The binder covers a long strip on a death domain-containing protein from the sponge Amphimedon queenslandica. The strip runs from a loop near the target's N-terminus, across a largely hydrophobic patch between helices, to the C-terminal tail.

Target sequence: MASKPSHFPLDISKLNFVLQVLKHYKFPEARWFKFGLNLGLLHPTLKAIESANKEDPANCLMECLAKWLTEGSDHTLVWQTLANALRGMNLISISTDIRKTSNNVIIKF

Starting design, a three-helix minibinder of 80 residues: SEEERAQRLLRKYKRKVKRVLRKAKREGLSQEEANKRVRKVAKAFKEKYGLEEDFMNELQFHVLADVWQEFKEEDAAENQ

In silico complex, binder last:
Amino acid sequence: MASKPSHFPLDISKLNFVLQVLKHYKFPEARWFKFGLNLGLLHPTLKAIESANKEDPANCLMECLAKWLTEGSDHTLVWQTLANALRGMNLISISTDIRKTSNNVIIKF
Amino acid sequence: SEEERAQRLLRKYKRKVKRVLRKAKREGLSQEEANKRVRKVAKAFKEKYGLEEDFMNELQFHVLADVWQEFKEEDAAENQ
């Protein structure tokens, strides 16, 4: 069954906001590699990011998301894909919070 | 078209969220109090236009990203 197209696909301009959302929900940055796999990135791509950013998981996560936001297809560049990836690594509460934004506003003013 | 409707809804919702947050800032409300007001606006907006859950979720995140970036730029300009 074909997935429904998103009216609002994510792109690279959303990188810093996606990082802020993950930080707000206390995503464990050390698990960035598994997250990248669940987003559909290839193992060699993630190893290259790891090599380039030795022992800096925050930067690894940033590069991982940047790669996904630039190389993903429009139908997979949605918040649902992020939520599914988190669920697949057993981060259920974060996944649920992302799916139900009407109850969780994270804007600082 | 469907795309034009989505963009109109985006603009309408963004305007409402910005208005609420600017008013909350002027009133000195806490982050939690401001969040409650935005949640009420979101619920009312979803009901008014009969929006599906997934569509409203995507709309909210898109608008939050836009508003977050715009307020950051306004704060930086004010501190110069």

Binder helix 3 lies across the central patch around target F17 and W79, helix 2 follows the tail, and helix 1 reaches target F8 at one end and F109 at the other. All structures and binding effects here are computed, not measured. Each variant alters the working design, the best so far, and substitutions always refer to the binder.

## Variant 1: E2N, A6N, E58M, L64D

Computed binding drops sharply with E2N, A6N, E58M and L64D, and no reliable complex is predicted. Binder L64 normally rests against target F17 and I107, where a charged aspartate would be costly to bury. That is a plausible cause, though the other three substitutions may contribute.

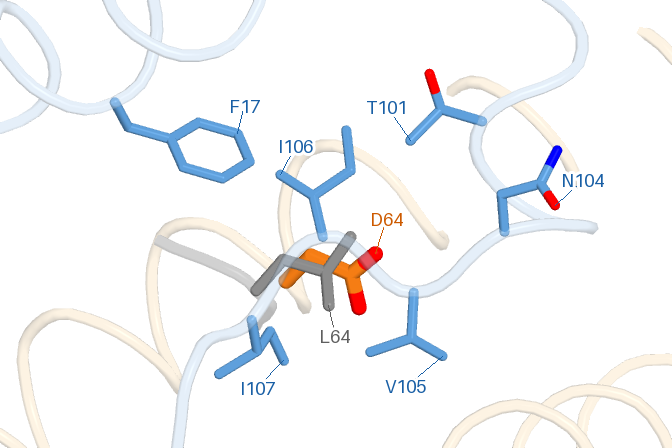
L64D near target F17 and I107, with the old side chain in gray, the new one in orange and target residues in blue. Only one of the repeated predictions is pictured each time, with dashes for its possible hydrogen bonds; the description keeps to bonds found in a majority of the models.

## Variant 2: E2D, A6V, L59V, F61K

The combination of E2D, A6V, L59V and F61K ranks far worse, and the binder's placement becomes uncertain. F61K offers a charge to target F17, W79 and T101 in place of an aromatic ring, while L59V shortens a side chain touching target F8. Either could undermine the hydrophobic packing.

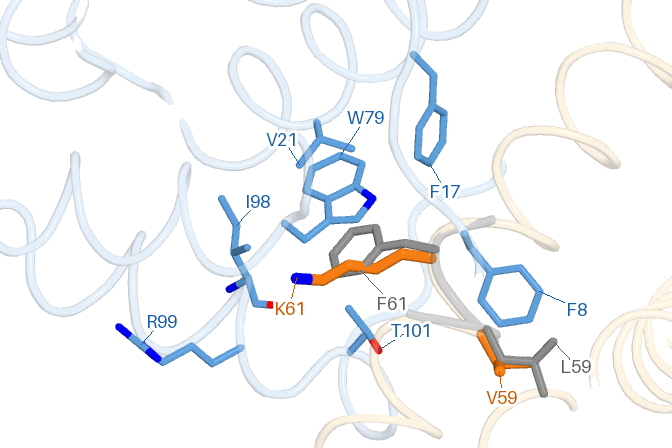
F61K and L59V overlaid on the earlier design's pose, near target F8, F17 and W79.

## Variant 3: Q31N, A34K, N35T, E58D

With Q31N, A34K, N35T and E58D, computed binding goes up, and all four enter the working design. Where binder E58 only grazed the surface, D58 hydrogen-bonds to target S6 and touches L77. Binder K34 bonds to the backbone of target F109, and T35 keeps the bond to target V105, though N31 gives up the one to target I107. Binder D66 also gains a salt bridge with target K14. The added polar contacts may explain the gain, but no single substitution can claim it.

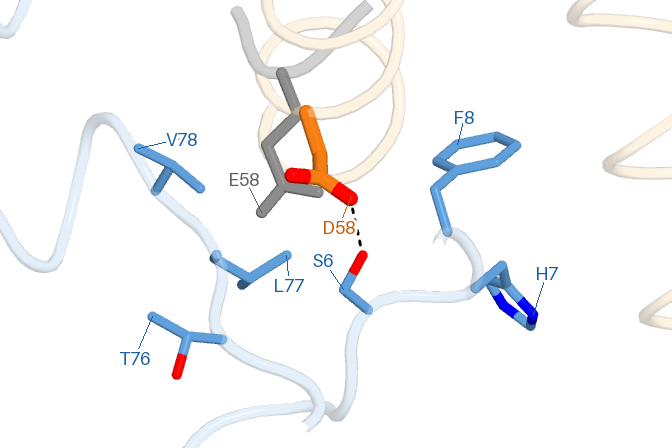
E58D beside target S6, F8 and L77.

## Variant 4: D54G, D58E, L59H, A65I

D54G, D58E, L59H and A65I give a design that is far inferior by the score, with no dependable binding mode. The small binder A65 sits against target K14 and F17, where isoleucine may not fit. Glycine could also loosen helix 3, and it removes the side chain that meets target L77.

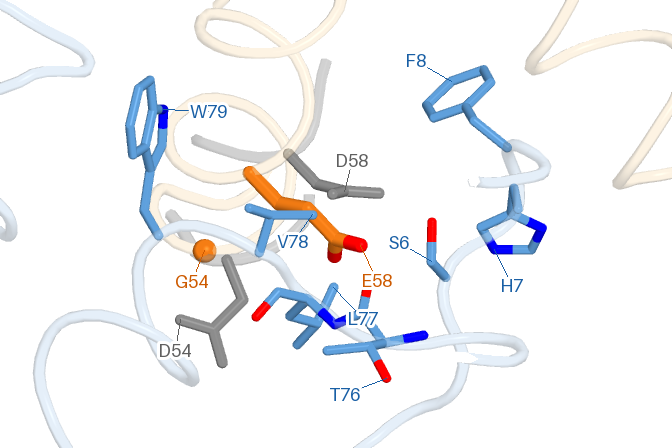
D58E and D54G overlaid on the earlier design's pose, near target S6 and L77.

## Variant 5: E3F, A6E, E32Q, W68M

Introducing E3F, A6E, E32Q and W68M sends computed binding steeply down. Binder W68 spans target N16, F17, Q20, I107 and F109, whereas methionine misses N16 and I107. A broad ring probably bridges the target's helix and tail better than a thin chain. Binder position 6 also loses touch with target H7.

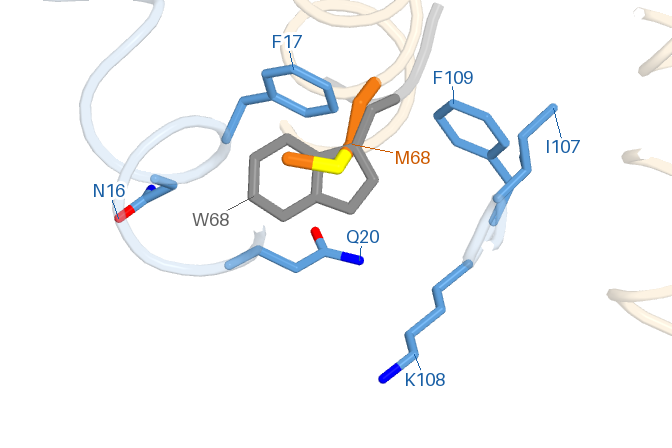
W68M among target N16, F17, Q20, I107 and F109.

## Variant 6: N31D, E52F, D66E, V67E

The variant carrying N31D, E52F, D66E and V67E ranks far worse and yields no trustworthy complex. V67E puts a charge where valine meets the ring of target F109, a likely mismatch. D66E keeps its charge, but the extra length might disturb the salt bridge with target K14.

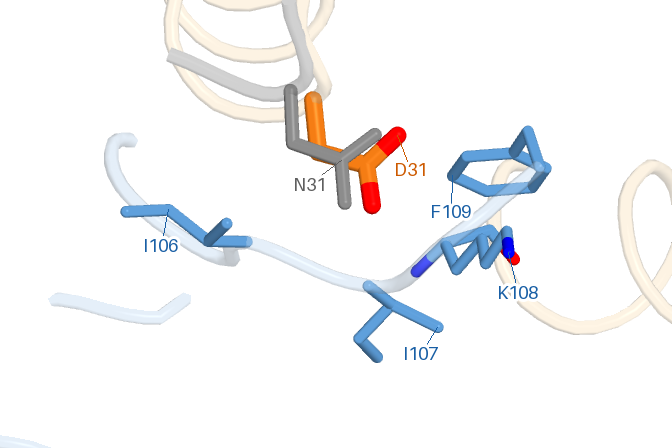
N31D overlaid on the earlier design's pose, near target I107, K108 and F109.

## Variant 7: L10P, E52D, N57L, F71M

L10P, E52D, N57L and F71M lower computed binding greatly. Binder P10 still touches target F8, and M71 still touches target F109, but proline tends to break helices and may distort helix 1. Binder position 57 also loses its backbone hydrogen bond to target W79 and most of its contact with target S102.

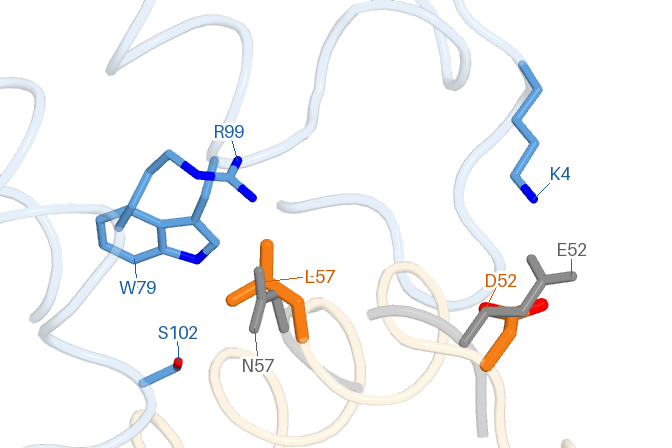
N57L and E52D with target K4, W79, R99 and S102.

## Variant 8: A6E, T35N, Q60N, F61N

By the score, the set A6E, T35N, Q60N and F61N is inferior. In the working design, binder F61 nestles among target L10, K14, F17, V18, V78 and W79. Asparagine keeps only W79 of these and hydrogen-bonds to the backbone of target I98 and R99. The new bonds apparently do not repay the lost packing, although the accompanying substitutions may share the blame.

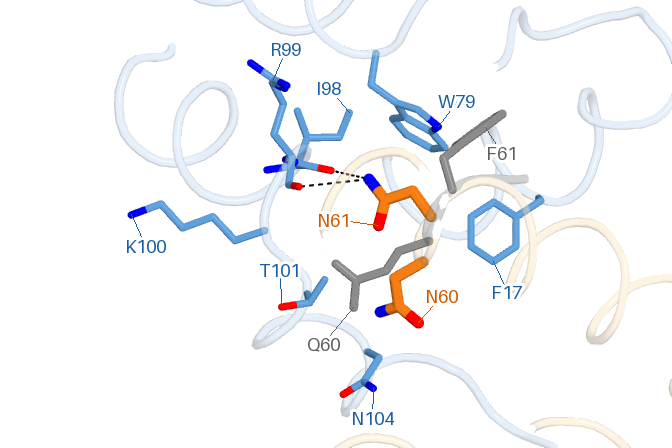
F61N and Q60N near target F17, W79, I98 and R99.

## Variant 9: N31Q, T35S, N57K, D58E

Together, N31Q, T35S, N57K and D58E rank better and are carried forward. Binder E58 now lies against target S6, H7, F8 and T76, hydrogen-bonding to the first three, with backbone bonds at H7 and F8. A carboxylate suits a loop's exposed backbone NH groups. Binder Q31 and S35 both bond to the backbone of target V105, while K57 makes little contact. The starting design's E58 hardly engages the loop, so its role seems to depend on the surrounding residues.

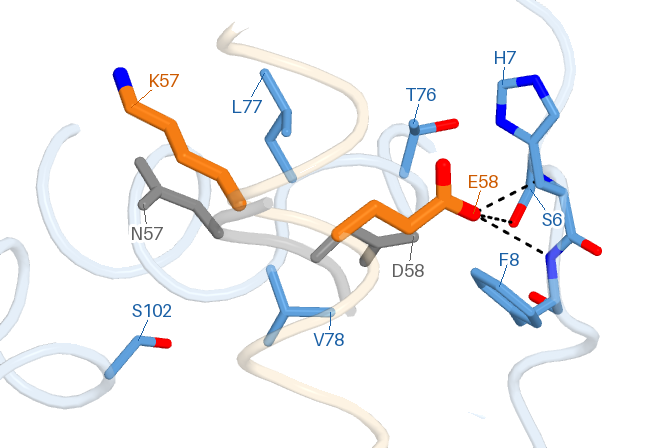
D58E and N57K with target S6, H7, F8, T76 and S102.

## Variant 10: A6E, L21K

Computed binding goes down with A6E and L21K. Binder E6 gains a hydrogen bond to target H7, but binder E58 loses one to the same residue, so the two acids may compete. L21K trades hydrophobic contacts with target V105 and F109 for one with I107, which could also cost something.

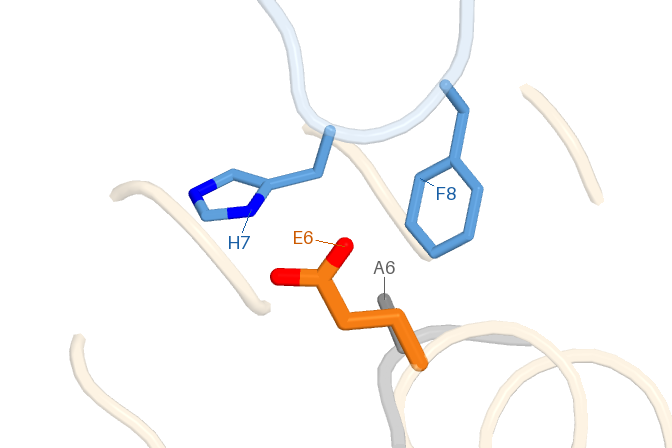
A6E next to target H7 and F8.

## Variant 11: L10W, S35V, Q60S, H62S

A large fall in computed binding follows L10W, S35V, Q60S and H62S. Binder H62 touches target F8, L10 and K14, while serine reaches only F8. Q60S loses a hydrogen bond to target N103, and S35V loses one to the backbone of target V105. The fall may reflect several contacts weakening at once.

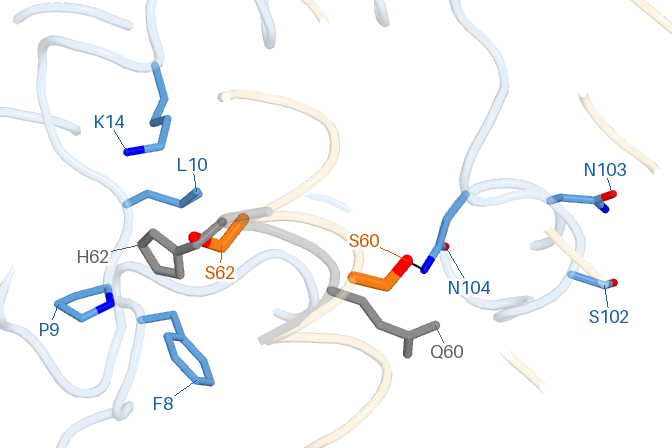
H62S and Q60S with target F8, L10, K14, S102 and N103.

## Variant 12: A42H, F55R

The pair A42H and F55R ranks far worse. Binder position 42 has no stable contact with the target before or after, so suspicion falls on F55R, which exchanges aromatic packing against target H7 and F8 for a hydrogen bond to S6. An effect of H42 on the binder's own fold remains possible.

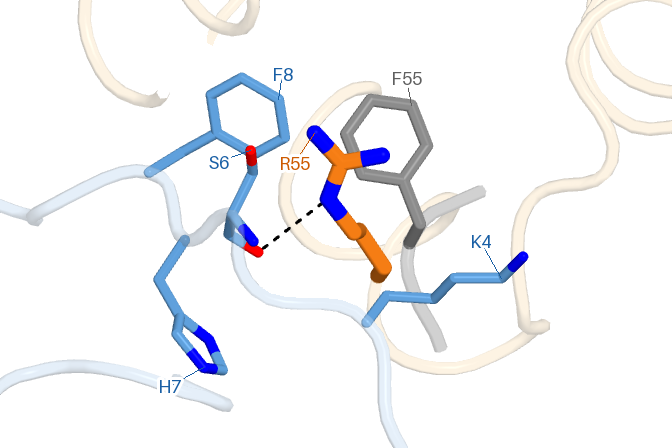
F55R beside target S6, H7 and F8.

## Variant 13: R22L, Q31N

R22L and Q31N prove superior by the score and join the working design. Binder position 22 makes no lasting target contact as either residue, and N31 rests against target V105 instead of bonding to its backbone. Binder K25 gains a hydrogen bond to the backbone of target F109, but other contacts disappear, including that of binder L64 with target F17. The contacts do not clearly explain this gain.

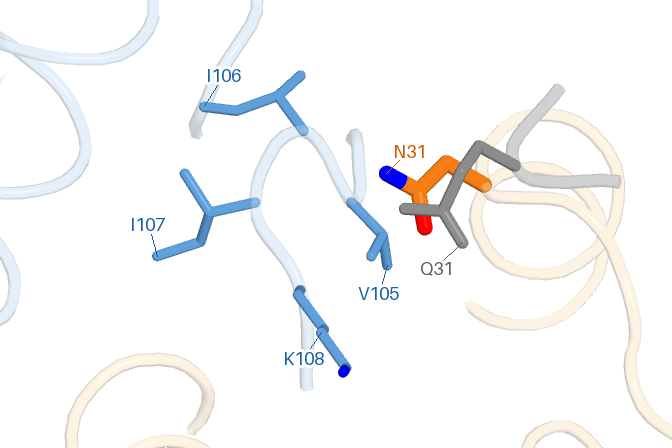
Q31N alongside target V105 through K108.

## Variant 14: E2L, Q7E, E58H, L64I

With E2L, Q7E, E58H and L64I, the design ranks far worse. Binder H58 bonds to the backbone of target P5, F8 and T76, but lacks glutamate's negative charge and its bonds to target H7. Binder I64 picks up target F17, while K25 loses its bond to target F109 and V67 its packing there. These losses may outweigh the new contacts.

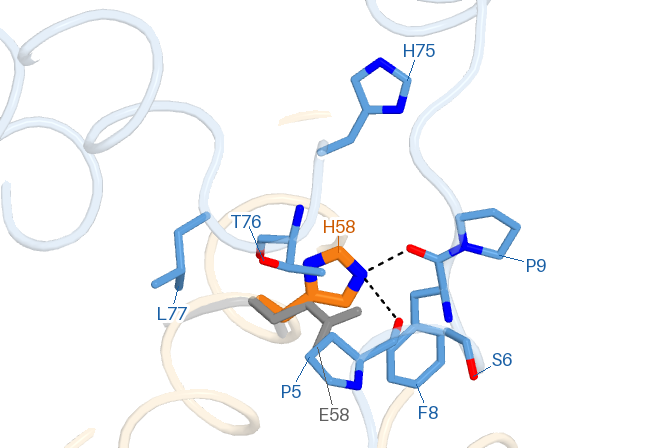
E58H among target P5, F8 and T76.

## Variant 15: S35N, H62S, W68Y, D75E

S35N, H62S, W68Y and D75E bring computed binding far down. Tyrosine is aromatic, yet it loses tryptophan's contacts with target N16 and F109 and its bond to the backbone of target K108. Binder S62 again falls short of target L10 and K14. Both replacements may simply be too small.

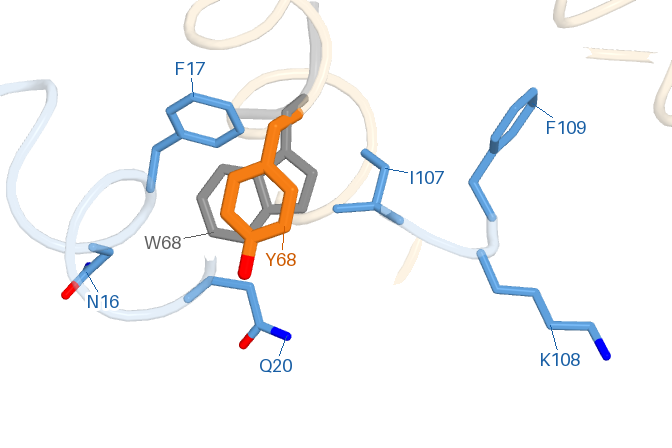
W68Y among target N16, F17, Q20, K108 and F109.

## Variant 16: N31L, L59F, F61E, A65V

Combining N31L, L59F, F61E and A65V is far inferior by the score, and no convincing complex emerges. F61E would bury an acid in the hydrophobic pocket around target F17 and W79, probably a heavy penalty. A65V may also crowd target K14 and F17.

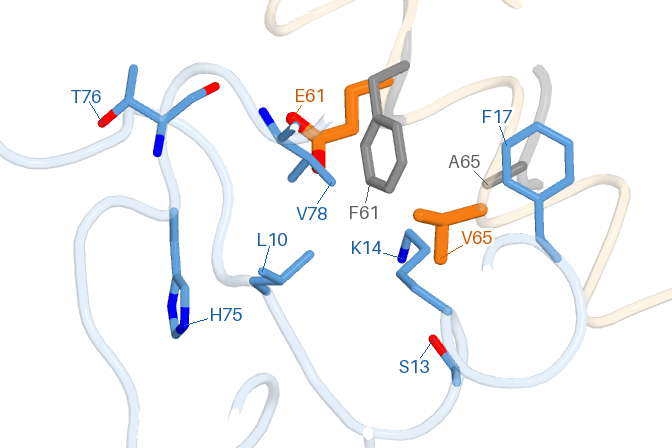
F61E and A65V overlaid on the earlier design's pose, near target L10, K14, F17 and V78.

## Variant 17: A6D, K34R, F61I, V67S

Computed binding falls a long way with A6D, K34R, F61I and V67S. Isoleucine keeps target W79 but otherwise touches T101 and S102, leaving the rest of phenylalanine's pocket. This suggests that shape matters here as well as hydrophobicity. V67S also gives up target F109, and K34R only brushes target V105.

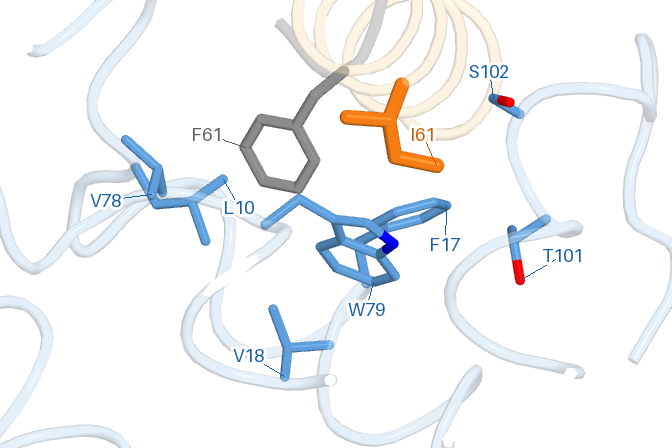
F61I with target L10, F17, W79, T101 and S102.

## Variant 18: F55Y, E58Q, H62Q, A65M

F55Y, E58Q, H62Q and A65M rank far worse, leaving the bound arrangement uncertain. The first three all alter side chains around target F8, and E58Q removes the charge facing that loop's backbone. Methionine may also be too bulky beside target K14 and F17. These effects cannot be separated.

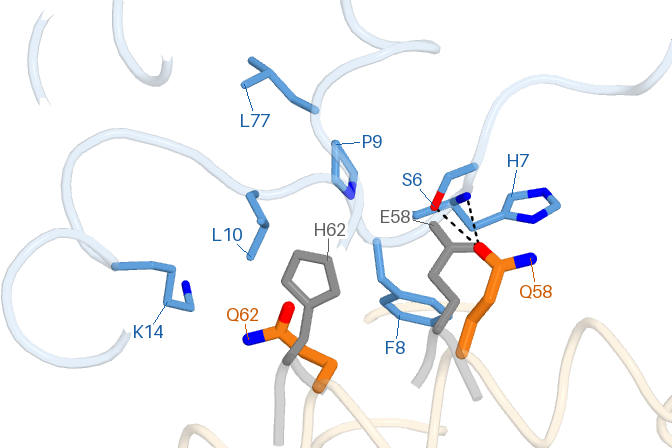
E58Q and H62Q near target H7, F8, L10 and K14.

## The best design

Variant 13 is the best overall and ranks far better than the start. Built through variants 3 and 9, it carries the net substitutions R22L, Q31N, A34K, N35S and N57K, and its interface is predicted with confidence.

Final sequence: SEEERAQRLLRKYKRKVKRVLLKAKREGLSNEEKSKRVRKVAKAFKEKYGLEEDFMKELQFHVLADVWQEFKEEDAAENQ

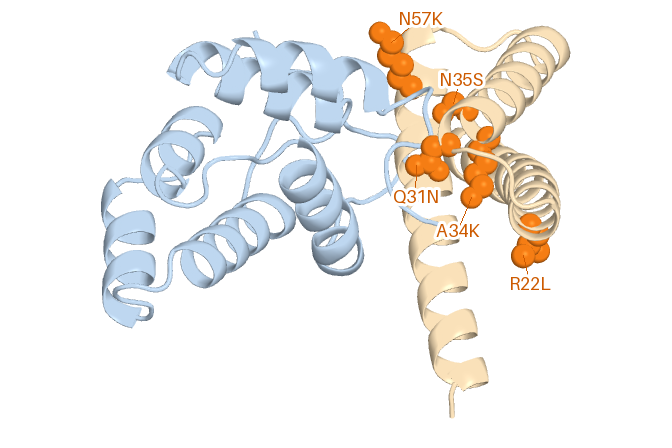
The whole final complex, with the target in pale blue, the binder in pale orange and side chains that differ from the start as orange spheres.

## What this target wants from a binder

The predictions favor two large aromatic anchors on binder helix 3: F61 in the pocket lined by target L10, F17, V18, V78 and W79, and W68 bridging target F17 and the tail. Between them, a small alanine at binder position 65 appears to suit the fit against target K14 and F17, with binder D66 supplying a salt bridge to that lysine.

At each end, the favored designs surround a target phenylalanine with mostly nonpolar side chains. Binder A6, L10, F55, L59 and H62 enclose target F8, while binder L21, L64, V67 and F71 gather around target F109. Exposed target backbone takes polar partners, notably binder E58 at the N-terminal loop and a small serine or threonine at binder position 35 along the tail.

Because every variant combines substitutions, these preferences are inferences. The predicted gains come from mostly polar adjustments around an unchanged hydrophobic core. The predictions argue against putting charges into that core, shrinking its rings, enlarging binder A65, placing an acid at binder position 6, or introducing proline or glycine into the helices.